Side-chain swaps in an antibody Fv modelled against a KTSC domain-containing protein

A phenylalanine in a helical stretch of the target, a KTSC domain-containing protein from Actinomycetota, stands out at this site because both chains of the starting antibody Fv rest against it. The structures and binding effects described here may be plausible, but all are computed and none is measured.

Target sequence: MIDVRMVPVASSNLAEVGYEGGNLYVRFRSGGLYVYSGVPPATHAALMGAASKGSYLHRFVKLFHPCRRVG

Starting design: VH: QVQLKQSGAELVRPGASVKLSCKASGYTLTDYVTNWLKKRPGQGLEWIARIFSEDGETYYNENFKDKATLTAEKSSSNVYMQLSSLTSEDSAVYFCARLVRRLGGTDAFGGLVWGTGTTVTVSS VL: DIVMTQSQKFMSTSGGDRVSITCKTSQNLENSVAWFQQKPGQSPKLLIYSASNRHTGVSDRFTGSGSGTEFIFTISYAQSEDLADYFCHQMTSESSTFGAGTKLELK

In silico complex, binder last:
Amino acid sequence: MIDVRMVPVASSNLAEVGYEGGNLYVRFRSGGLYVYSGVPPATHAALMGAASKGSYLHRFVKLFHPCRRVG
Amino acid sequence: QVQLKQSGAELVRPGASVKLSCKASGYTLTDYVTNWLKKRPGQGLEWIARIFSEDGETYYNENFKDKATLTAEKSSSNVYMQLSSLTSEDSAVYFCARLVRRLGGTDAFGGLVWGTGTTVTVSS
Amino acid sequence: DIVMTQSQKFMSTSGGDRVSITCKTSQNLENSVAWFQQKPGQSPKLLIYSASNRHTGVSDRFTGSGSGTEFIFTISYAQSEDLADYFCHQMTSESSTFGAGTKLELK
């Protein structure tokens, strides 16, 4: 549920990111907590290392993985 | 109807360049990413590159970054791939494809769209 | 780069039998694997996405299973129309990778 450890990130759009068992959790600065399912660990690592995490999420996570709001 | 129409077959000389086109219809090109792929007989498919038509950002397979250049023309709903310094190893069928869903999960666009393919023959 | 390995280059069927093709991956892909069918002179056709979901209009004779680093594609009752190349595919990062393919042939 929301027991995933969330890591603050430097981003204009994203506040925190968490990852557990293929589920990528994203808290947006506008509010709301979303989960993307089926996300490989390497995709999470690439997101965390991206120069623009918002752009990476849009291009490589949002288009490839289903999501739902959880908070 | 969603379609990717590719340009006709190309017969080219070694060392030349060729520009292949891929015209999208039935969907908004800027809402998707377009991929280019290479298929030679007896070999698997090779991913060449992709372009985000919204802003023209591109990502290339390392093996093709000095061979291929992708561009998009939003006004005509065309994506282009230029292949340079052609050799016999570049003789193949090239596909453009929309290989990603616009939305995840319950997206009604659950299908992938492949172009019709363009055969490039490099002859000496 | 992500390597997708189909160890079987060729498979034979006499019709009506069960055919299974394995795709092993160099990284944990969760369920982010698709299976395609390609017949000579045609564009590839999507059969299975997200490891186990059949694409619209695909026969229920085609199934996919697995997760992580091993994925299995199965034809439960092979028919002559199923003679084709079959390959797995991933697109989960800034790249795409395909298996080398498995050709299903008539005995």
């Amino acid at each position: 549920m929301i027991d995933v450890r969330m890591v603050p990130v430097a981003s204009s759009n994203l506040a925190e990111v968490g990852y557990e068992g293929g589920n990528l959790y994203v808290r947006f600065r506008s509010g709301g907590l979303y989960v993307y399912s089926g996300v490989p660990p390497a995709t999470h690592a690439a997101l965390m290392g991206a120069a623009s995490k918002g752009s990476y999420l849009h291009r490589f996570v949002k288009l490839f993985h289903p999501c739902r709001r959880v908070g | 109807q969603v379609q990717l129409k590719q340009s006709g077959a190309e017969l080219v000389r070694p060392g030349a360049s060729v520009k292949l086109s891929c015209k999208a219809s039935g969907y908004t090109l800027t809402d998707y990413v377009t991929n280019w792929l290479k298929k030679r007989p007896g070999q698997g498919l090779e991913w060449i590159a992709r372009i985000f038509s919204e802003d023209g950002e591109t990502y290339y397979n390392e093996n093709f970054k000095d061979k291929a250049t992708l561009t998009a023309e939003k006004s005509s709903s065309n994506v282009y791939m230029q292949l340079s310094s052609l050799t016999s190893e570049d003789s193949a069928v090239y596909f453009c494809a929309r290989l990603v869903r616009r939305l995840g999960g319950t997206d009604a666009f659950g299908g992938l769209v492949w172009g019709t393919g363009t055969t490039v023959t490099v002859s000496s | 780069d992500i390597v997708m390995t189909q160890s079987q280059k060729f498979m034979s069927t006499s019709g009506g039998d069960r055919v299974s093709i394995t795709c092993k991956t160099s990284q944990n892909l969760e369920n982010s694997v698709a299976w395609f069918q390609q017949k000579p002179g045609q564009s590839p056709k999507l059969l299975i996405y997200s490891a186990s979901n059949r694409h619209t209009g695909v026969s229920d004779r085609f199934t996919g299973s697995g997760s992580g680093t091993e994925f299995i594609f199965t034809i439960s009752y092979a028919q002559s129309e199923d003679l084709a190349d079959y390959f797995c595919h991933q697109m989960t990062s800034e790249s795409s990778t395909f298996g080398a393919g498995t050709k299903l042939e008539l005995k």

Binder residues carry the prefix H: or L: for the heavy or light chain, and target residues have no prefix. Numbering is sequential along each chain and follows no antibody scheme.

That phenylalanine, Phe64, initially meets H:Val100 and L:Met91. Nearby, Phe60 contacts H:Phe52, H:Tyr59 and L:Glu94, while Arg59 forms salt bridges with H:Asp55 and H:Glu57. The light chain also covers a second patch made up of Gly22, Gly38, Pro40, Pro41 and Thr43. Each variant is compared with the baseline, the best design up to that point.

The first variant combines H:L103E in CDR-H3 with L:S93N in CDR-L3. H:Leu103 has no steady target contact, and L:Ser93 only grazes Tyr56, Phe60 and Phe64. The pair is predicted to stabilize the complex, and both swaps enter the baseline. In a shifted pose, H:Glu103 forms a salt bridge with Lys62 and L:Asn93 lies against Phe60. H:Phe52 reaches Phe64, H:Val100 reaches Leu63 and H:Arg101 reaches Pro66, while some packing on Arg59, Pro41 and Gly38 is lost. Charge pairing and fuller coverage of the hydrophobic patch may both help, but neither swap can be credited alone.

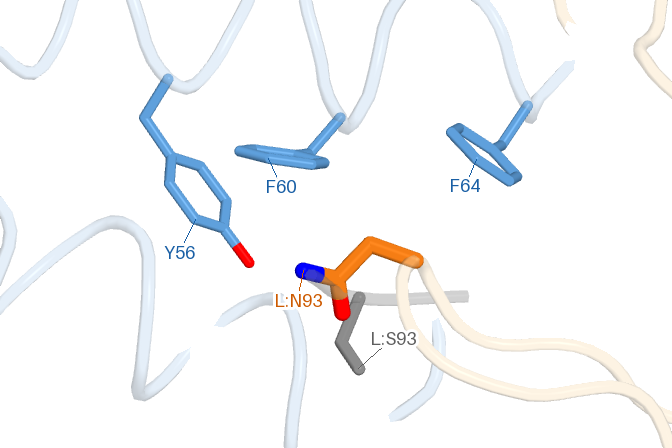
L:S93N is shown with Tyr56, Phe60 and Phe64, with the old side chain in gray, the new one in orange and target residues in blue. Only one of the repeated predictions is pictured each time, with dashes for its possible hydrogen bonds; the text follows the consensus of the predictions, so the two can differ.

The next variant makes two CDR-H3 swaps, H:E103I and H:F109Y. H:Glu103 pairs with Lys62, whereas H:Phe109 has no consistent partner on the target. The result is a large predicted loss, and the baseline stands. No reliable pose emerges. Isoleucine cannot keep the salt bridge, which is a possible cause, although the added tyrosine hydroxyl could also disturb the loop.

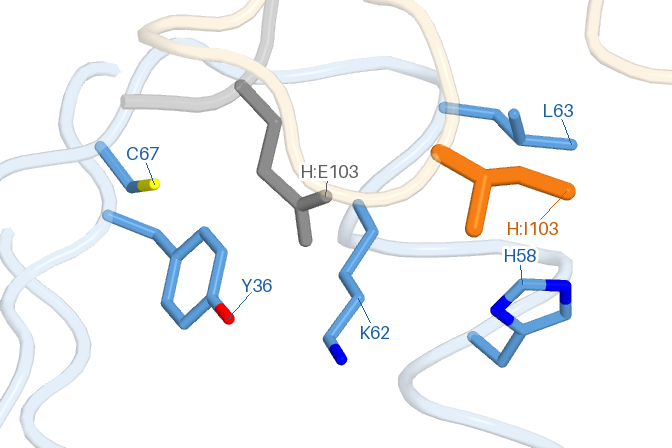
H:E103I is laid onto the earlier design's pose, with Tyr36, His58, Lys62, Leu63 and Cys67.

H:E57G removes a CDR-H2 side chain that forms a salt bridge with Arg59. The swap is predicted to be tolerated, with essentially no change, and is not carried forward. Glycine hardly reaches Arg59; elsewhere, H:Leu99 gains contact with Phe64 and H:Arg101 leaves Pro66. This salt bridge appears dispensable, perhaps because H:Asp55 can still offer the arginine a negative charge.

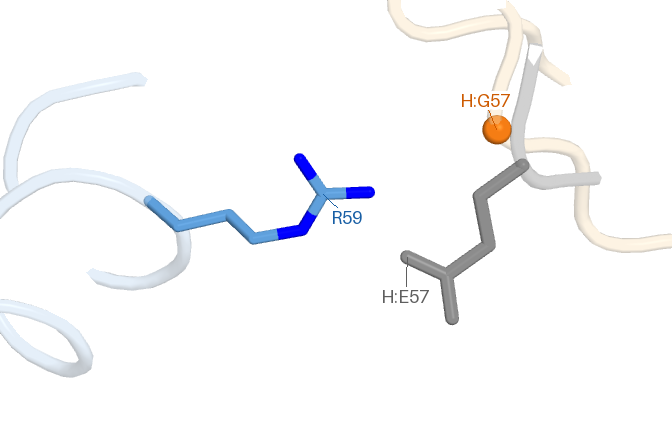
H:E57G is shown beside Arg59.

H:Y59I in CDR-H2 is then combined with H:R101E in CDR-H3. In the baseline, H:Tyr59 brushes Phe60 and H:Arg101 lies against His65 and Pro66. The modelled interaction gets much weaker, so neither swap is kept. The binder cannot be placed with confidence. Reversing the charge at H:101 and removing an aromatic ring near Phe60 are both possible causes, and this variant does not separate them.

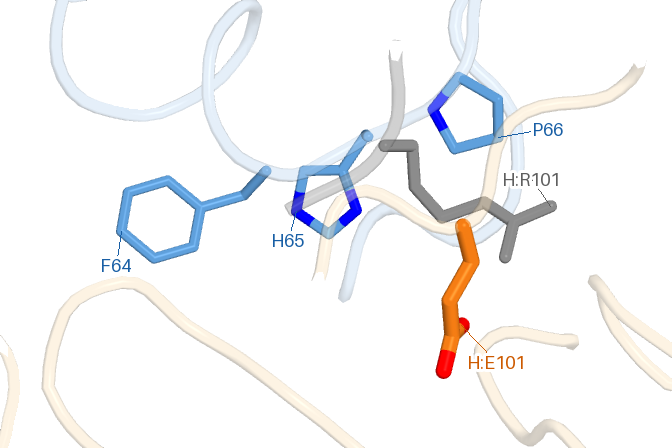
H:R101E is shown with Phe64, His65 and Pro66.

Another variant pairs H:R101K with L:S32W in CDR-L1. H:Arg101 again starts against His65 and Pro66, while L:Ser32 hydrogen-bonds to the Gly38 backbone and fits against Gly38 and Pro40. Together the swaps are predicted to be highly damaging, and they are dropped. With no dependable pose, the explanation is tentative. Tryptophan lacks the serine hydroxyl and may be too bulky so close to the target backbone. Lysine keeps the positive charge but lacks arginine's broad hydrogen-bonding head.

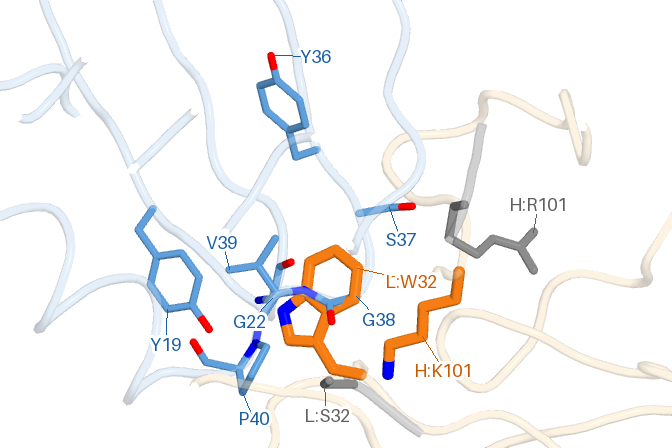
The variant with L:S32W and H:R101K is laid onto the earlier design's pose, with target residues including Tyr19, Gly22, Ser37, Gly38 and Pro40.

L:N28H changes a CDR-L1 residue that makes only glancing contact with Pro41. The variant is far inferior by the score, and asparagine stays. Its placement on the target is uncertain, and the faint original contact does not explain an effect of this size.

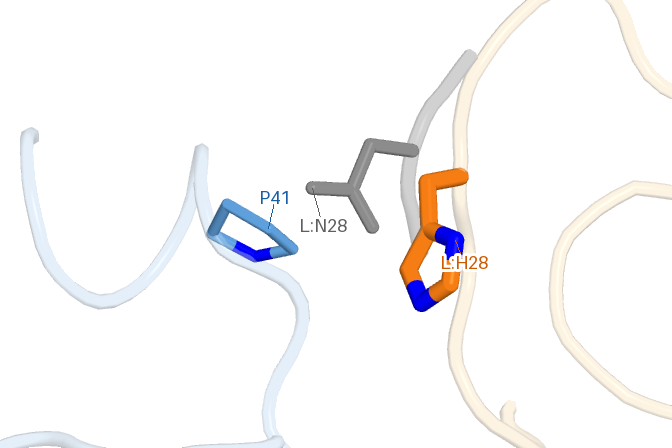
L:N28H is shown beside Pro41.

H:G111M adds a side chain to a CDR-H3 position with no steady target contact. A large predicted gain follows, and this variant becomes the baseline. The methionine makes no lasting contact with the target either. Elsewhere, H:Glu57 regains its packing against Arg59, H:Val100 leaves Leu63 and Phe64, and H:Arg101 leaves Pro66. These changes do not readily account for the gain. One possibility is that methionine, with less backbone freedom than glycine and a side chain able to pack within the Fv, steadies the loop.

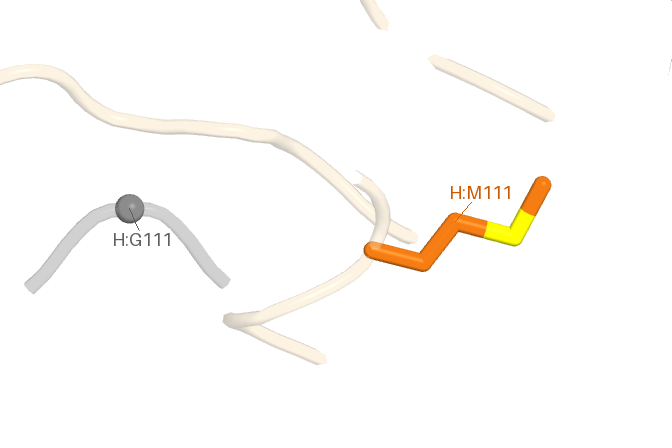
H:G111M is shown with the old binder laid onto the new pose and no target residue close enough to draw.

In CDR-L1, L:E30I replaces a glutamate that lies against Tyr19, Gly21, Gly22 and Pro41. The swap is predicted to destabilize the complex greatly and is not retained. The pose shifts, leaving isoleucine against Gly38 instead. L:Asn31 loses its hydrogen bond to the Gly21 backbone, H:Phe52 leaves Phe64 and H:Glu57 loses its packing against Arg59, although L:Asn93 gains Phe64. The shorter, branched side chain probably follows this glycine-rich surface less well than flexible, polar glutamate.

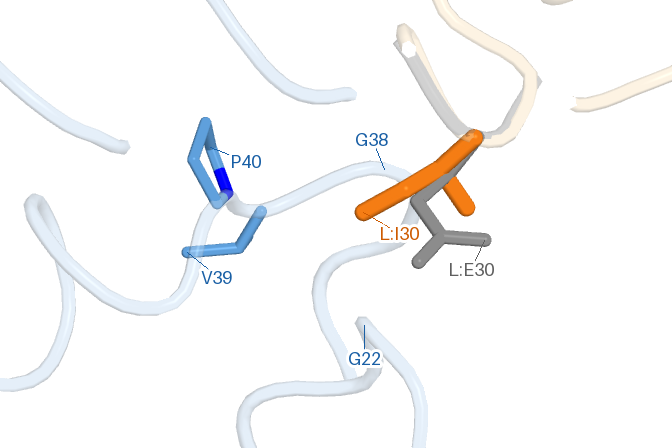
L:E30I is shown with Gly22, Gly38, Val39 and Pro40, with the old binder laid onto the new pose.

H:R101T alters the CDR-H3 arginine, which in the current baseline hydrogen-bonds to the backbone of Lys62. The predicted loss is large, and the baseline is unchanged. No pose can be trusted, but threonine is probably too short to reach the same backbone group.

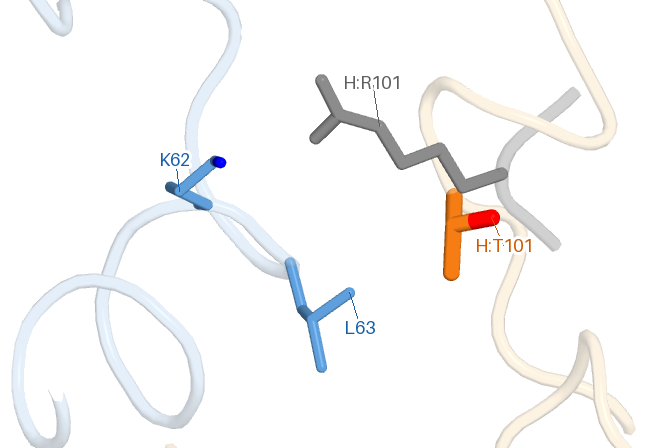
H:R101T is shown with Lys62 and Leu63.

H:R101N puts an amide in place of the same arginine and its link to the Lys62 backbone. The modelled interaction becomes far weaker, and the swap is set aside. Again the binder has no well-defined position. Asparagine can donate a hydrogen bond, so polarity alone seems insufficient. A need for arginine's reach and guanidinium group would fit all four replacements, although glutamate and lysine each come with a second swap.

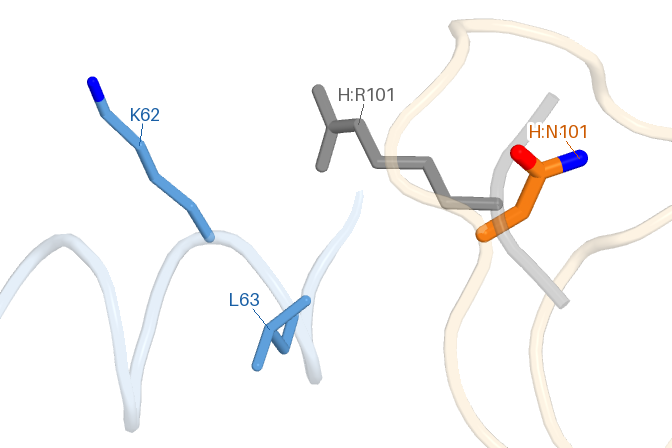
H:R101N is laid onto the earlier design's pose, with Lys62 and Leu63.

L:N28L substitutes a nonpolar side chain of similar shape for the asparagine that skims Pro41. It is predicted to be severely damaging and is not adopted. No convincing pose results. Because histidine and leucine both fare badly at a position with so little target contact, asparagine may serve mainly to maintain the shape of CDR-L1.

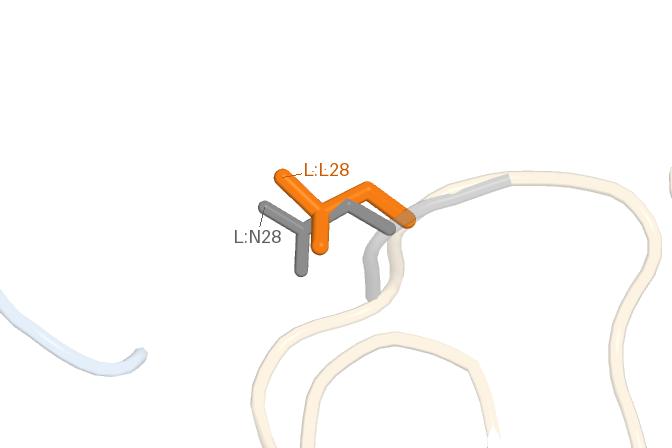
L:N28L is laid onto the earlier design's pose, with no target residue close enough to draw.

H:A108G in CDR-H3 is next paired with L:E30I. H:Ala108 lightly touches Pro66, and L:Glu30 contacts Tyr19, Gly21, Gly22 and Pro41. This variant is inferior by the score, so the baseline holds. In a shifted pose, glycine has no steady contact and isoleucine meets Gly22 and Gly38. H:Phe52 loses Phe60 and Phe64, H:Glu57 loses its packing against Arg59, and L:Asn93 gains Phe64. Poorer aromatic packing may contribute to the predicted loss, but the contacts do not explain why it is milder than with L:E30I alone.

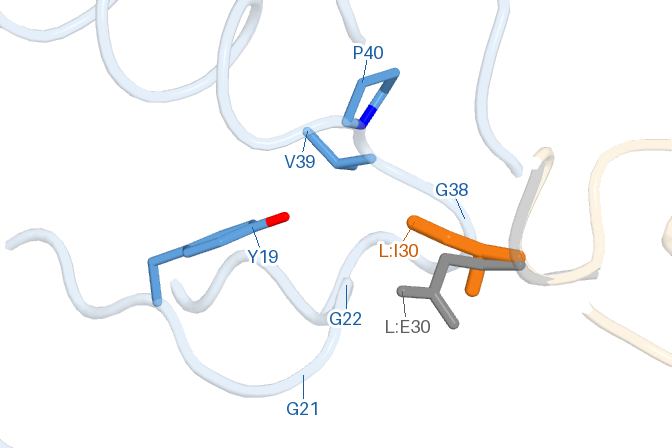
L:E30I is shown with Tyr19, Gly21, Gly22, Gly38, Val39 and Pro40, with the old binder laid onto the new pose.

A further variant joins L:E30I to L:M91P in CDR-L3. L:Glu30 starts with the same partners, and L:Met91 rests on Phe64. The combination is predicted to destabilize the complex and is not kept. Isoleucine contacts Gly22, Gly38 and Pro41, while proline scarcely reaches Phe64. L:Asn31 loses its contacts with Gly21 and Gly22, and L:Ser32 no longer fits against Gly38. A new hydrogen bond from H:Glu54 to His58, with packing of L:Asn28 on Pro41 and L:Glu94 on Phe60, may partly offset the poorer fit around the glycines.

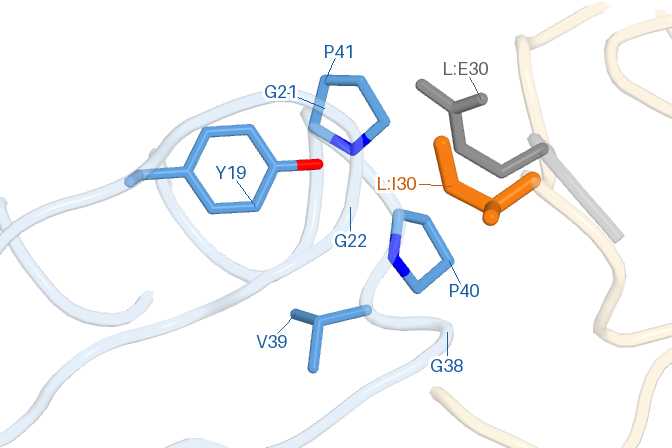
L:E30I is shown with target residues including Tyr19, Gly21, Gly22, Gly38 and Pro41, with the old binder laid onto the new pose.

H:R50K exchanges one basic residue for another in CDR-H2, where the arginine lies against Phe64. The modelled interaction gets weaker, and arginine is retained. Lysine makes only marginal contact with the ring. Since the charge is preserved, the likely difference is shape: arginine is longer and ends in a flat group well suited to aromatic surfaces.

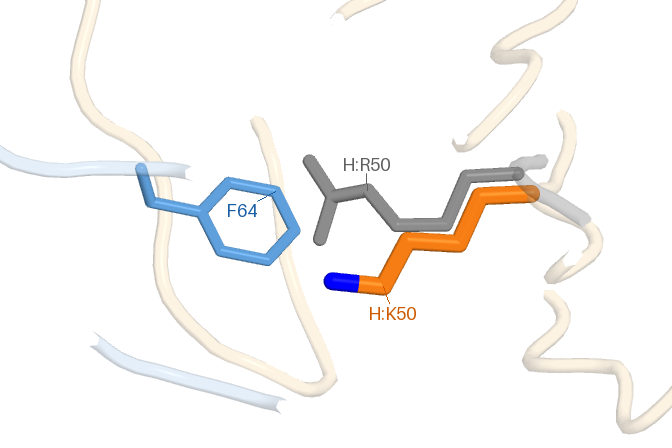
H:R50K is shown beside Phe64.

H:F52Y in CDR-H2 is combined with L:L29H in CDR-L1. H:Phe52 nestles among Arg59, Phe60, Leu63 and Phe64, while L:Leu29 just reaches Pro40 and Pro41. The outcome is a large predicted loss, and both swaps are discarded. Tyrosine keeps only Arg59 as a partner, and histidine settles against Pro40. The added hydroxyl may be poorly accommodated in the hydrophobic patch, although histidine could also disturb CDR-L1.

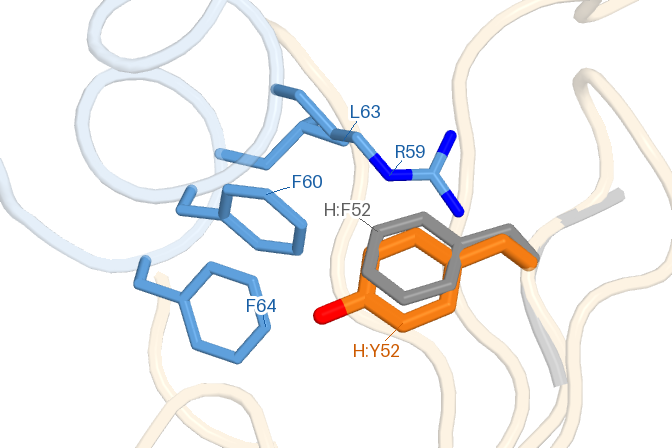
H:F52Y is shown with Arg59, Phe60, Leu63 and Phe64.

The best design overall carries H:L103E, H:G111M and L:S93N. It shows a large predicted gain over the start, and its interface is modelled with moderate confidence.

Final design: VH: QVQLKQSGAELVRPGASVKLSCKASGYTLTDYVTNWLKKRPGQGLEWIARIFSEDGETYYNENFKDKATLTAEKSSSNVYMQLSSLTSEDSAVYFCARLVRREGGTDAFGMLVWGTGTTVTVSS VL: DIVMTQSQKFMSTSGGDRVSITCKTSQNLENSVAWFQQKPGQSPKLLIYSASNRHTGVSDRFTGSGSGTEFIFTISYAQSEDLADYFCHQMTNESSTFGAGTKLELK

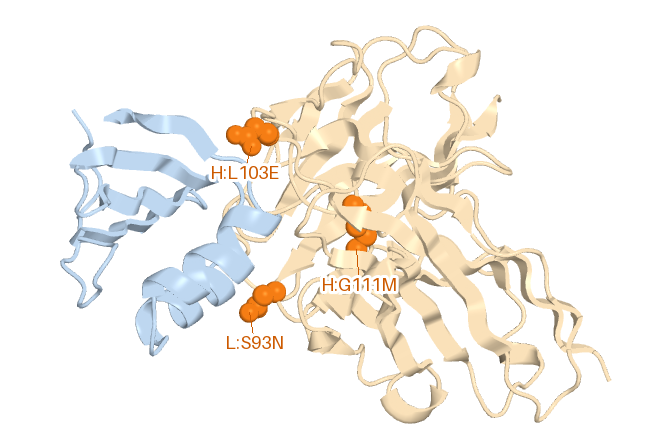
The whole final complex is shown with the target in pale blue, the binder in pale orange and the side chains that differ from the start as orange spheres.

The predictions favor a binder that covers Phe60, Leu63 and Phe64 with nonpolar or flat side chains. H:Phe52 spans this patch, supported by H:Arg50, H:Tyr59, H:Leu99 and L:Met91. Polar groups suit its rim, where H:Arg101 reaches the Lys62 backbone, L:Asn93 hydrogen-bonds to Tyr56, and H:Asp55 and the apparently dispensable H:Glu57 pair with Arg59. Around Gly21, Gly22 and Gly38, the models favor flexible L:Glu30 together with small polar residues that bond to the target backbone, namely L:Asn31, L:Ser32 and L:Ser50.

The predictions also favor H:Met111 and L:Asn28, which make little or no contact and may shape their loops. H:Glu103 is supported only by paired swaps, and its salt bridge is not among the final contacts. The clearest changes to avoid are shortening H:Arg101, replacing L:Asn28 with histidine or leucine, and placing isoleucine at L:30 or lysine at H:50. On the less certain evidence of paired swaps, the predictions also disfavor a hydroxyl on H:Phe52 and a bulky side chain at L:32.